The target was a DUF6702 family protein from Fulvivirga.

Target sequence: MYSLLTIFALSFFTLVASSANTYHAIYISVTEIELHHSELSTVSIKIFSDDLKAAIQNFSGKSTTEPDATFIDQNKEAVSSYINKYFQLSLNNKKVTLEYIDHTLEGDAYFINFGFRMNAPISPLSIKAEYLMELFPTQQNVVKINFENEQRFLKFDSSTDTQSVNFD

Starting minibinder: MSESDLEILQDLIFEYMEELIDAIRKGGDSDSEDSLSKINKLFDILMKATSKEELYEAFEKFLNQ

Backbone model:
Amino acid sequence: MYSLLTIFALSFFTLVASSANTYHAIYISVTEIELHHSELSTVSIKIFSDDLKAAIQNFSGKSTTEPDATFIDQNKEAVSSYINKYFQLSLNNKKVTLEYIDHTLEGDAYFINFGFRMNAPISPLSIKAEYLMELFPTQQNVVKINFENEQRFLKFDSSTDTQSVNFD
Amino acid sequence: MSESDLEILQDLIFEYMEELIDAIRKGGDSDSEDSLSKINKLFDILMKATSKEELYEAFEKFLNQ
Repeated sequence: MYSLLTIFALSFFTLVASSANTYHAIYISVTEIELHHSELSTVSIKIFSDDLKAAIQNFSGKSTTEPDATFIDQNKEAVSSYINKYFQLSLNNKKVTLEYIDHTLEGDAYFINFGFRMNAPISPLSIKAEYLMELFPTQQNVVKINFENEQRFLKFDSSTDTQSVNFD
Repeated sequence: MSESDLEILQDLIFEYMEELIDAIRKGGDSDSEDSLSKINKLFDILMKATSKEELYEAFEKFLNQ
């Protein structure tokens, strides 16, 4: 016969174990957007490798491999779909689909490069960068936007809605 | 084509912020609240400054704390 104290202690340990699994001191991702009228425009997203592994595993419902230099190539469709779902970009109220180009792994972070083309006026540029926020409540996504000789800086957290920028 | 002095300083501060994020992630040297405060201050400096002089003054003050 198990005591109520034994049952309660087991439930407590289960809760604590599930909450302590992958803690980091910081949850920030950095994105750089390069806007070009006549050349390919780019989005470069820096994501820590173990954070991307966790996100793709959750998104696909599949156990994934170690987040090494081959990980994105083995999971390209899931990575592309994930980013397009959780990174919303619109130019002059027209939604953009980001097309995967390539990536690098530098230290413990992937730099994932996407491309798109634009032929219309770019303003307003509307962004909602909410990737990793479904997993990490303290996640912040910072965005640097380069267009000609102008730079703009945006920050997104779980309370941030779509932000818009005008280049005029 | 030359970048403006403002753009050059913005890039420098942004790179410094990225390096600080990476260092903290790898095991850090301070508690997470102090580290996040530094990152947030750097980002606020980037968002708020409208001139090279304003940006340089704010960043210099940050470095000397």

All structures here were modelled, and every effect on binding is a prediction drawn from them, not a measurement.

## Mutant 1: Leu36Met

Leu36, in the binder's second helix, rested against target Ile26. The computed result for Leu36Met was essentially unaltered binding, so the starting design remained the incumbent. Methionine also reached target Ile28 and the pose shifted, but exchanging one greasy side chain for another apparently gained little.

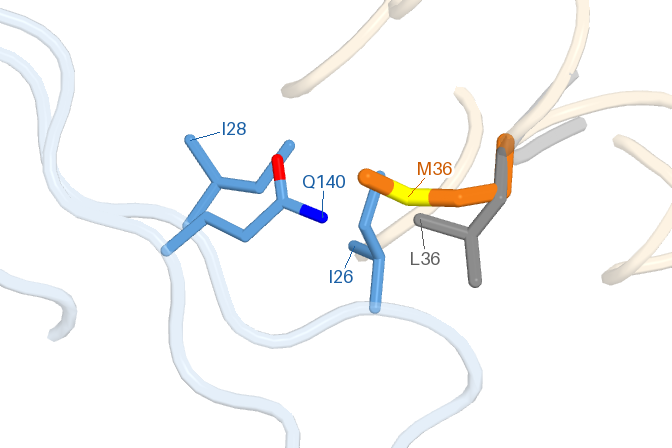
Leu36Met beside target Ile26, Ile28 and Gln140, with the old side chain gray, the new one orange and target residues blue. Dashes in these pictures mark polar contacts in a single prediction; a bond that most other predictions lack is treated as absent in the text.

## Mutant 2: Glu7Leu

Glu7, in the first helix, touched target Asn149 and hydrogen-bonded to the backbone of Glu150. The Glu7Leu variant was predicted to bind about as well as the incumbent, and was not kept. Leucine lay against target Asn149, Glu150 and Gln151, perhaps making up in packing for the lost bond.

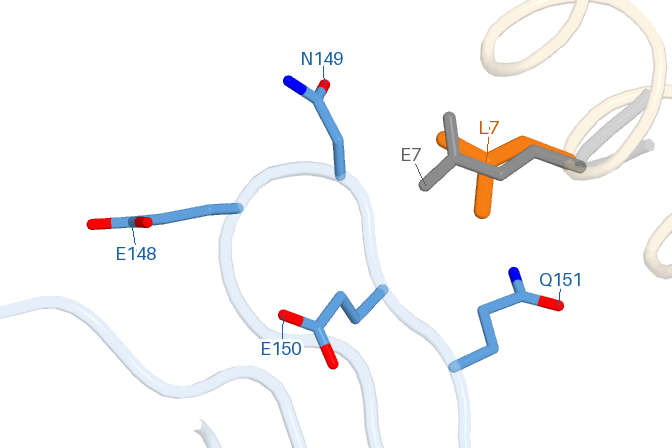
Glu7Leu with target residues Glu148 through Gln151.

## Mutant 3: Met47Gln

Met47, in the second helix, leaned on target Phe153. With Met47Gln, the binder's predicted hold tightened, and this mutant became the incumbent. Glutamine hydrogen-bonded to the backbone of Phe153, although binder Leu36 lost touch with target Ile26. An amide suits an available backbone group on a strand, which probably explains the gain.

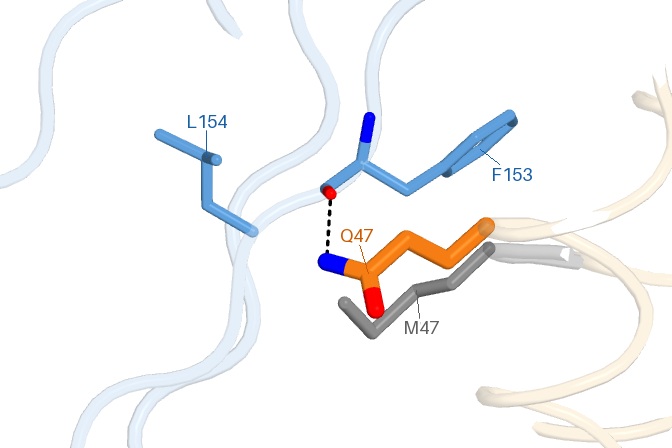
Met47Gln with target Phe153 and Leu154.

## Mutant 4: Glu7Arg, Ser32Met, Asn40Ala

In the incumbent, Glu7 touched target Asn149 and Gln151, Ser32 touched Ala25, and Asn40 hydrogen-bonded to Lys155. Computed binding for the triple mutant was weaker. The binder docked differently, with Arg7 against target Thr138, Met32 lacking a steady partner and Ala40 grazing Phe153. Losing the Lys155 bond may have contributed, but the mutations could not be separated.

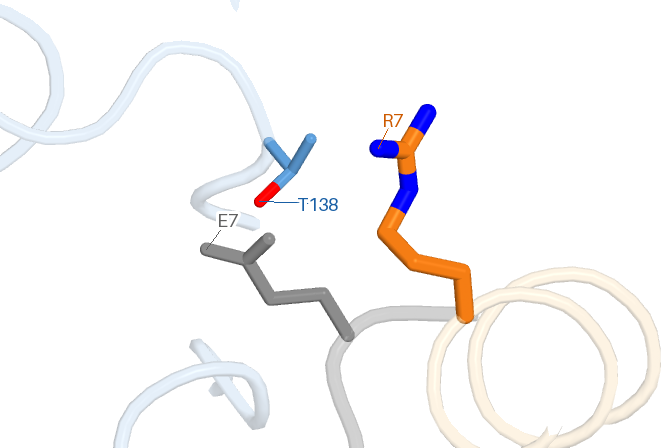
Glu7Arg near target Thr138, with the old binder laid onto the new pose.

## Mutant 5: Ile24Ala, Arg25Lys, Phe43Val

Binder Ile24 touched target Ile26. Arg25 contacted target His24 and Phe48, hydrogen-bonded to His24 and the Ile26 backbone, and formed salt bridges with Asp50 and Asp51. Phe43 covered target Val142, Phe153, Leu154 and Lys155.

This variant was expected to bind about as avidly as the incumbent, which stayed. Ala24 still touched target Ile26, Lys25 retained His24, Phe48 and Asp50, and Val43 retained Val142 and Lys155. New contacts, including a salt bridge from binder Glu18 to target Lys46, may have offset the losses.

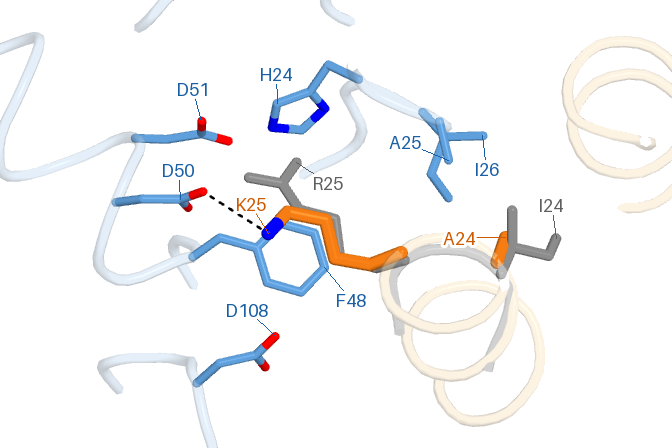
Arg25Lys and Ile24Ala with target His24, Ile26, Phe48, Asp50 and Asp51.

## Mutant 6: Asn40Leu

Asn40, in the second helix, hydrogen-bonded to target Lys155. With Asn40Leu, the modelled hold loosened sharply. The binder took a different pose, with leucine against target Phe153. Leucine's side chain cannot accept a hydrogen bond, nor could the earlier alanine's, so this bond may have helped keep the helix in place.

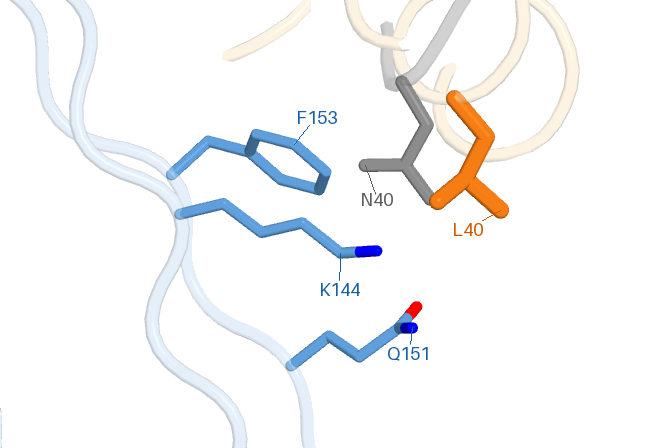
Asn40Leu with target Lys144, Gln151 and Phe153, the old binder laid onto the new pose.

## Mutant 7: Gln10Glu

Gln10, in the first helix, lay against target Gln151 and Phe153. Binding computed for Gln10Glu was about the same, and the mutation was left behind. Glutamate kept the Phe153 contact and hydrogen-bonded to Gln151. The cost of shedding water from a charged group may have cancelled that bond's benefit.

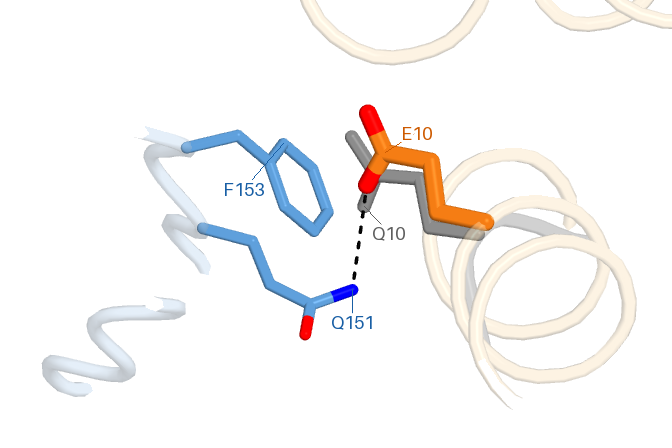
Gln10Glu with target Gln151 and Phe153.

## Mutant 8: Arg25Met

Arg25, in the first helix, tied together target His24, Ile26, Phe48, Asp50 and Asp51. The Arg25Met variant was predicted to bind far less avidly than the incumbent. The pose shifted, and methionine settled among target Lys46, Ile47, Phe48 and Ala109. Extra greasy contact apparently could not replace the salt bridges and hydrogen bonds in this arrangement.

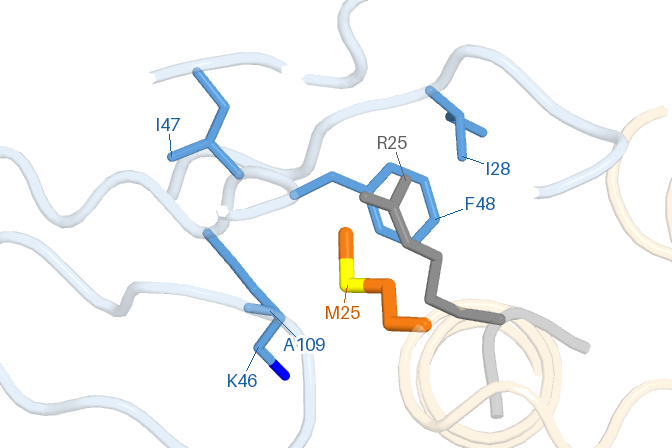
Arg25Met with target Lys46, Ile47, Phe48 and Ala109, the old binder laid onto the new pose.

## Mutant 9: Ile39Glu

Ile39, in the second helix, sat against target Ile28. With Ile39Glu, the predicted hold became much looser. The binder docked differently, leaving glutamate beside target Phe153. Burying a charge against isoleucine is costly, which may have disfavored the original pose.

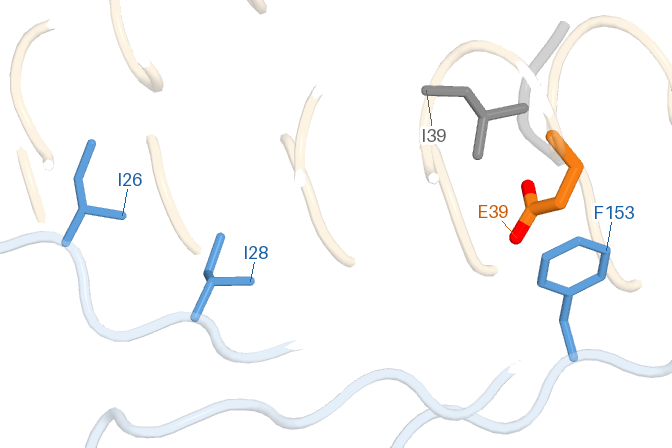
Ile39Glu with target Ile26, Ile28 and Phe153.

## Mutant 10: Gln10Asn, Glu33Val, Leu46Val

Binder Gln10 and Leu46 both touched target Phe153, with Gln10 also reaching Gln151; Glu33 had no steady partner. These mutations together gave weaker computed binding. In a new pose, Asn10 met target Ile26, Val46 met Ile28, Val30 and Lys46, and Val33 stayed free. Shortening two side chains around Phe153 may have undermined the earlier fit.

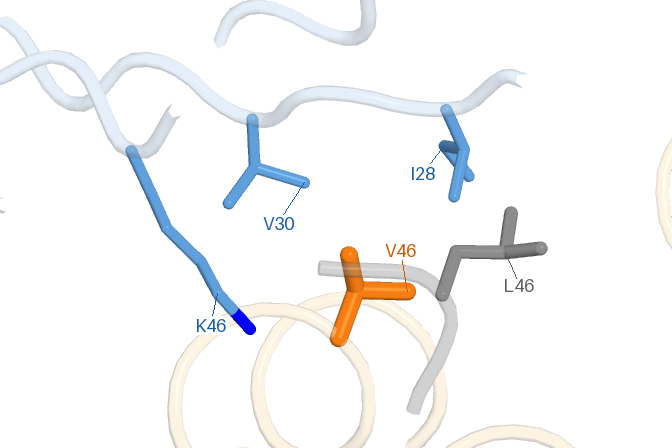
Leu46Val with target Ile28, Val30 and Lys46, the old binder laid onto the new pose.

## Mutant 11: Glu7Met, Arg25Glu, Glu33Gln

Glu7 touched target Asn149 and Gln151, Arg25 held its network around target Asp50 and Asp51, and Glu33 had no lasting contact. The variant was predicted to bind about as well as the incumbent, which stayed. Its pose was different: Met7 brushed target Ala25 and Thr138, while Glu25 and Gln33 had no steady partners. The contacts did not explain the tie, which said little about tolerating an acid at position 25 in the original pose.

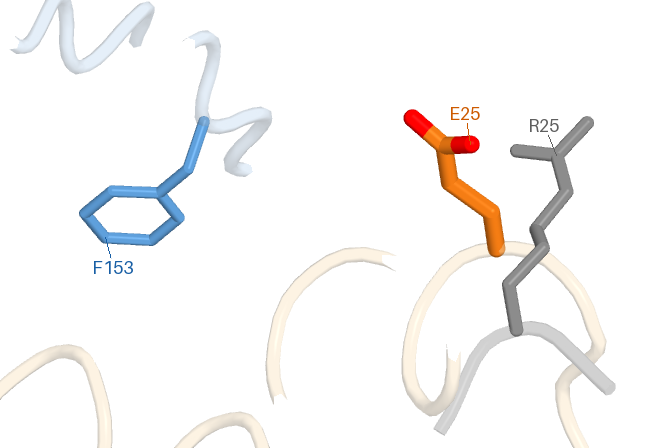
Arg25Glu with target Phe153, the old binder laid onto the new pose.

## Mutant 12: Glu7Leu, Arg25Gln, Phe43Leu

Glu7 lay by target Asn149 and Gln151, Arg25 bridged to Asp50 and Asp51, and Phe43 covered Val142 and Phe153 through Lys155. With these mutations, the modelled hold loosened. Leu7 added target Glu150, Gln25 bonded to the Ile26 and Ile28 backbones without salt bridges, and Leu43 retained only Val142 and Lys155. Glu7Leu alone had been neutral in the starting design, so the other two were likelier causes.

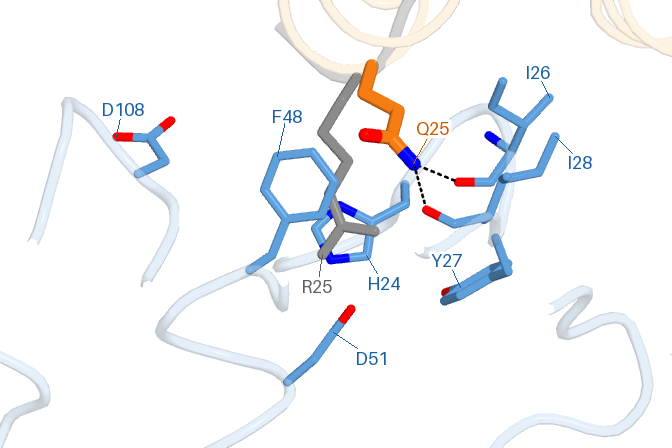
Arg25Gln with target His24, Ile26, Ile28, Phe48 and Asp51.

## Mutant 13: Glu3Lys, Phe14His, Lys26Asn

Phe14, in the first helix, nestled among target Val30, Glu32, Val142, Lys144 and Phe153. Binder Glu3 and Lys26 only brushed target Asn149 and Asp108, respectively. Computed binding was far weaker. In a different pose, His14 met target Gln140, Lys155 and Asp157, and the other two had no steady partners. Putting a polar ring in a largely greasy site was a plausible, though unisolated, cause.

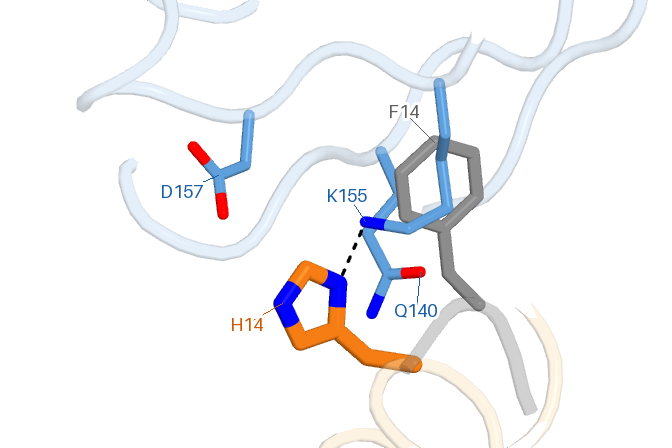
Phe14His with target Gln140, Lys155 and Asp157, the old binder laid onto the new pose.

## Mutant 14: Gln10Trp, Ile39Val, Phe43Tyr

Gln10 touched target Gln151 and Phe153, Ile39 touched Ile28, and Phe43 spanned Val142 and Phe153 through Lys155. This variant was expected to bind less avidly than the incumbent. The pose changed, placing Trp10 at target Ile26, Val39 at Phe153, and Tyr43 at Val30, Lys144 and Phe153, with a hydrogen bond to Glu32. Resizing three interface residues at once may have spoiled the fit.

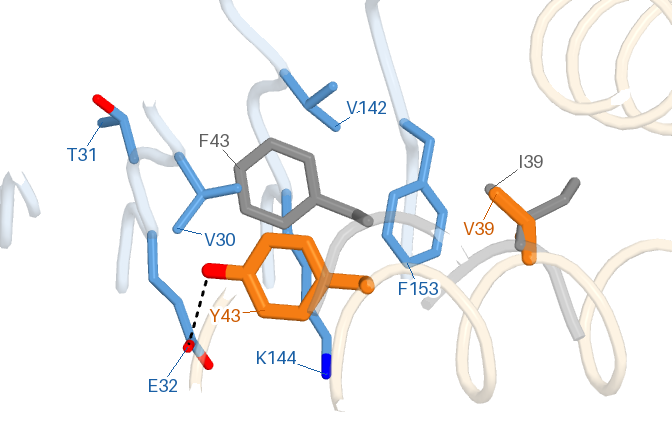
Phe43Tyr and Ile39Val with target Val30, Glu32, Lys144 and Phe153, the old binder laid onto the new pose.

## Mutant 15: Lys26Arg, Phe43Trp, Gln47Glu

Binder Lys26 grazed target Asp108, Phe43 occupied the patch around Val142, and Gln47 bonded to the Phe153 backbone. With these mutations, the predicted hold slackened. Arg26 still only grazed target Asp108 and Trp43 added Val143, but Glu47 lost the backbone bond. Unlike glutamine, charged glutamate cannot donate a hydrogen bond, a possible explanation alongside tryptophan's bulk.

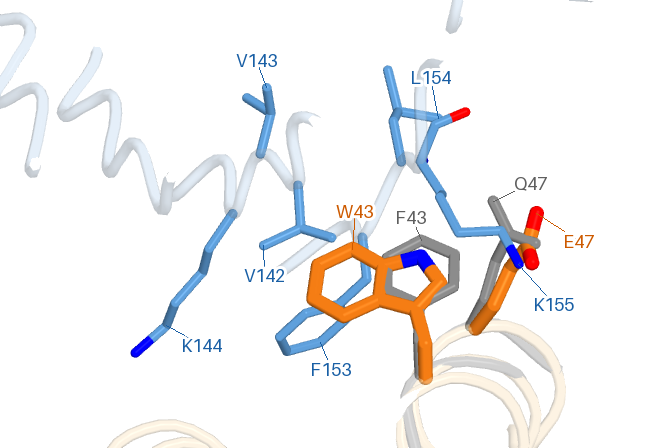
Phe43Trp and Gln47Glu with target Val142, Val143, Phe153, Leu154 and Lys155.

## Mutant 16: Phe14Tyr, Glu33Met, Phe43Trp

Binder Phe14 and Phe43 both contacted target Val142 and Phe153, while Glu33 lacked a steady partner. Computed binding for this combination was much weaker. No reliable pose emerged, so new contacts could not be assigned. Enlarging both rings may have crowded their shared patch.

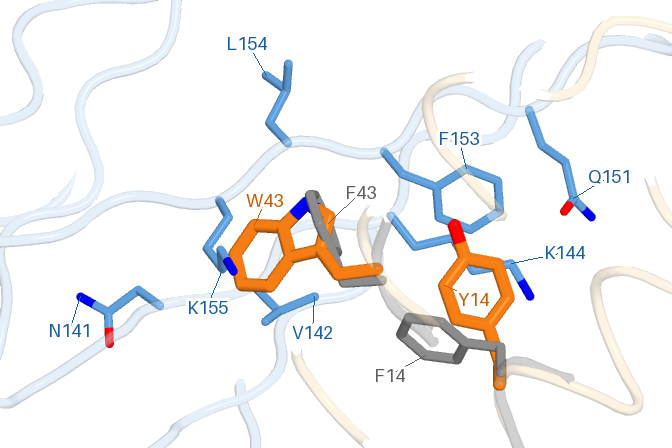
Phe43Trp and Phe14Tyr near target Val142, Lys144 and Phe153, the variant laid onto the earlier design's pose.

## Mutant 17: Phe43Met

Phe43, in the second helix, covered target Val142, Phe153, Leu154 and Lys155. The Phe43Met variant was predicted to bind about as well as the incumbent, and was not adopted. Methionine kept all those partners, suggesting that a flexible hydrophobic side chain could stand in for the ring.

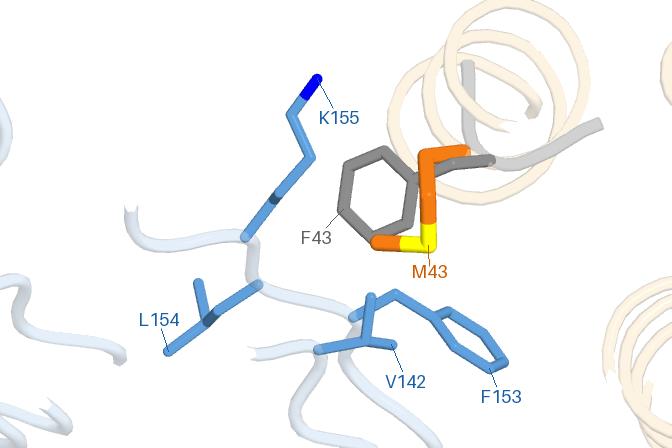
Phe43Met with target Val142, Phe153, Leu154 and Lys155.

## Mutant 18: Glu3Lys, Glu18Ser, Leu36Tyr

Binder Glu3 brushed target Asn149, Glu18 touched Val30 near the like-charged Glu32, and Leu36 only grazed Ile28 and Gln140. With these mutations, the modelled hold tightened, giving a new incumbent.

Lys3 lightly touched target Gln151, and Ser18 hydrogen-bonded to Lys46. Tyr36 fitted against target Ile26, Ile28, Thr138 and Gln140, hydrogen-bonding to the Tyr27 backbone and to both backbone and side chain of Thr138. Filling that space and easing charge repulsion could both have helped; neither was tested alone.

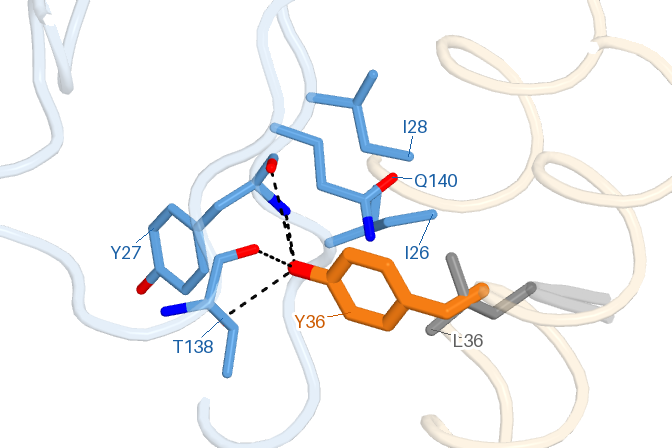
Leu36Tyr with target Ile26, Tyr27, Ile28, Thr138 and Gln140.

## What the target wants

The best design was mutant 18, carrying Glu3Lys, Glu18Ser, Leu36Tyr and Met47Gln. It had a confidently modelled interface and was predicted to bind far better than the start.

Final sequence: MSKSDLEILQDLIFEYMSELIDAIRKGGDSDSEDSYSKINKLFDILQKATSKEELYEAFEKFLNQ

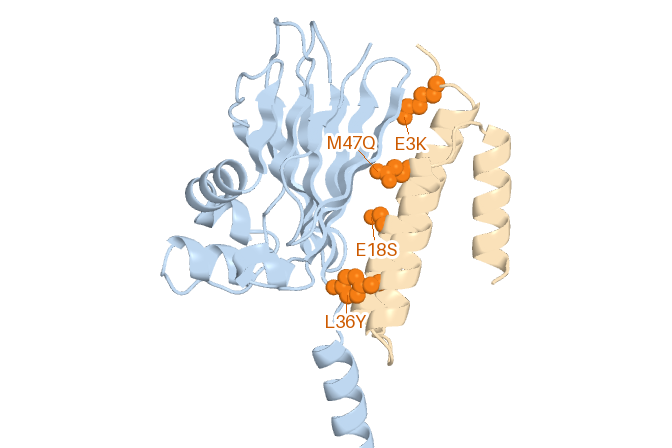
The final complex, with the target pale blue, the binder pale orange and side chains that differ from the start as orange spheres.

The predictions favored a hydrophobic center: binder Phe14, Leu46 and phenylalanine or methionine at 43 around target Phe153, with binder Ile21 and Ile39 against target Ile28.

Around that center, they favored matched polar partners: binder Gln47 for the target's Phe153 backbone, Asn40 for Lys155, and arginine, or perhaps lysine, at 25 for Asp50. Binder Asp11 and Asp22, never varied, paired with target Lys144 and Lys46. Tyr36 and Ser18 were favored as part of a set, while binder positions 7 and 10 tolerated some change.

The clearest substitutions to avoid were glutamate at binder position 39, leucine at 40 and methionine at 25. With less certainty, since they came in combinations, the predictions also argued against polar rings at 14, larger rings at 43 and an acid at 47.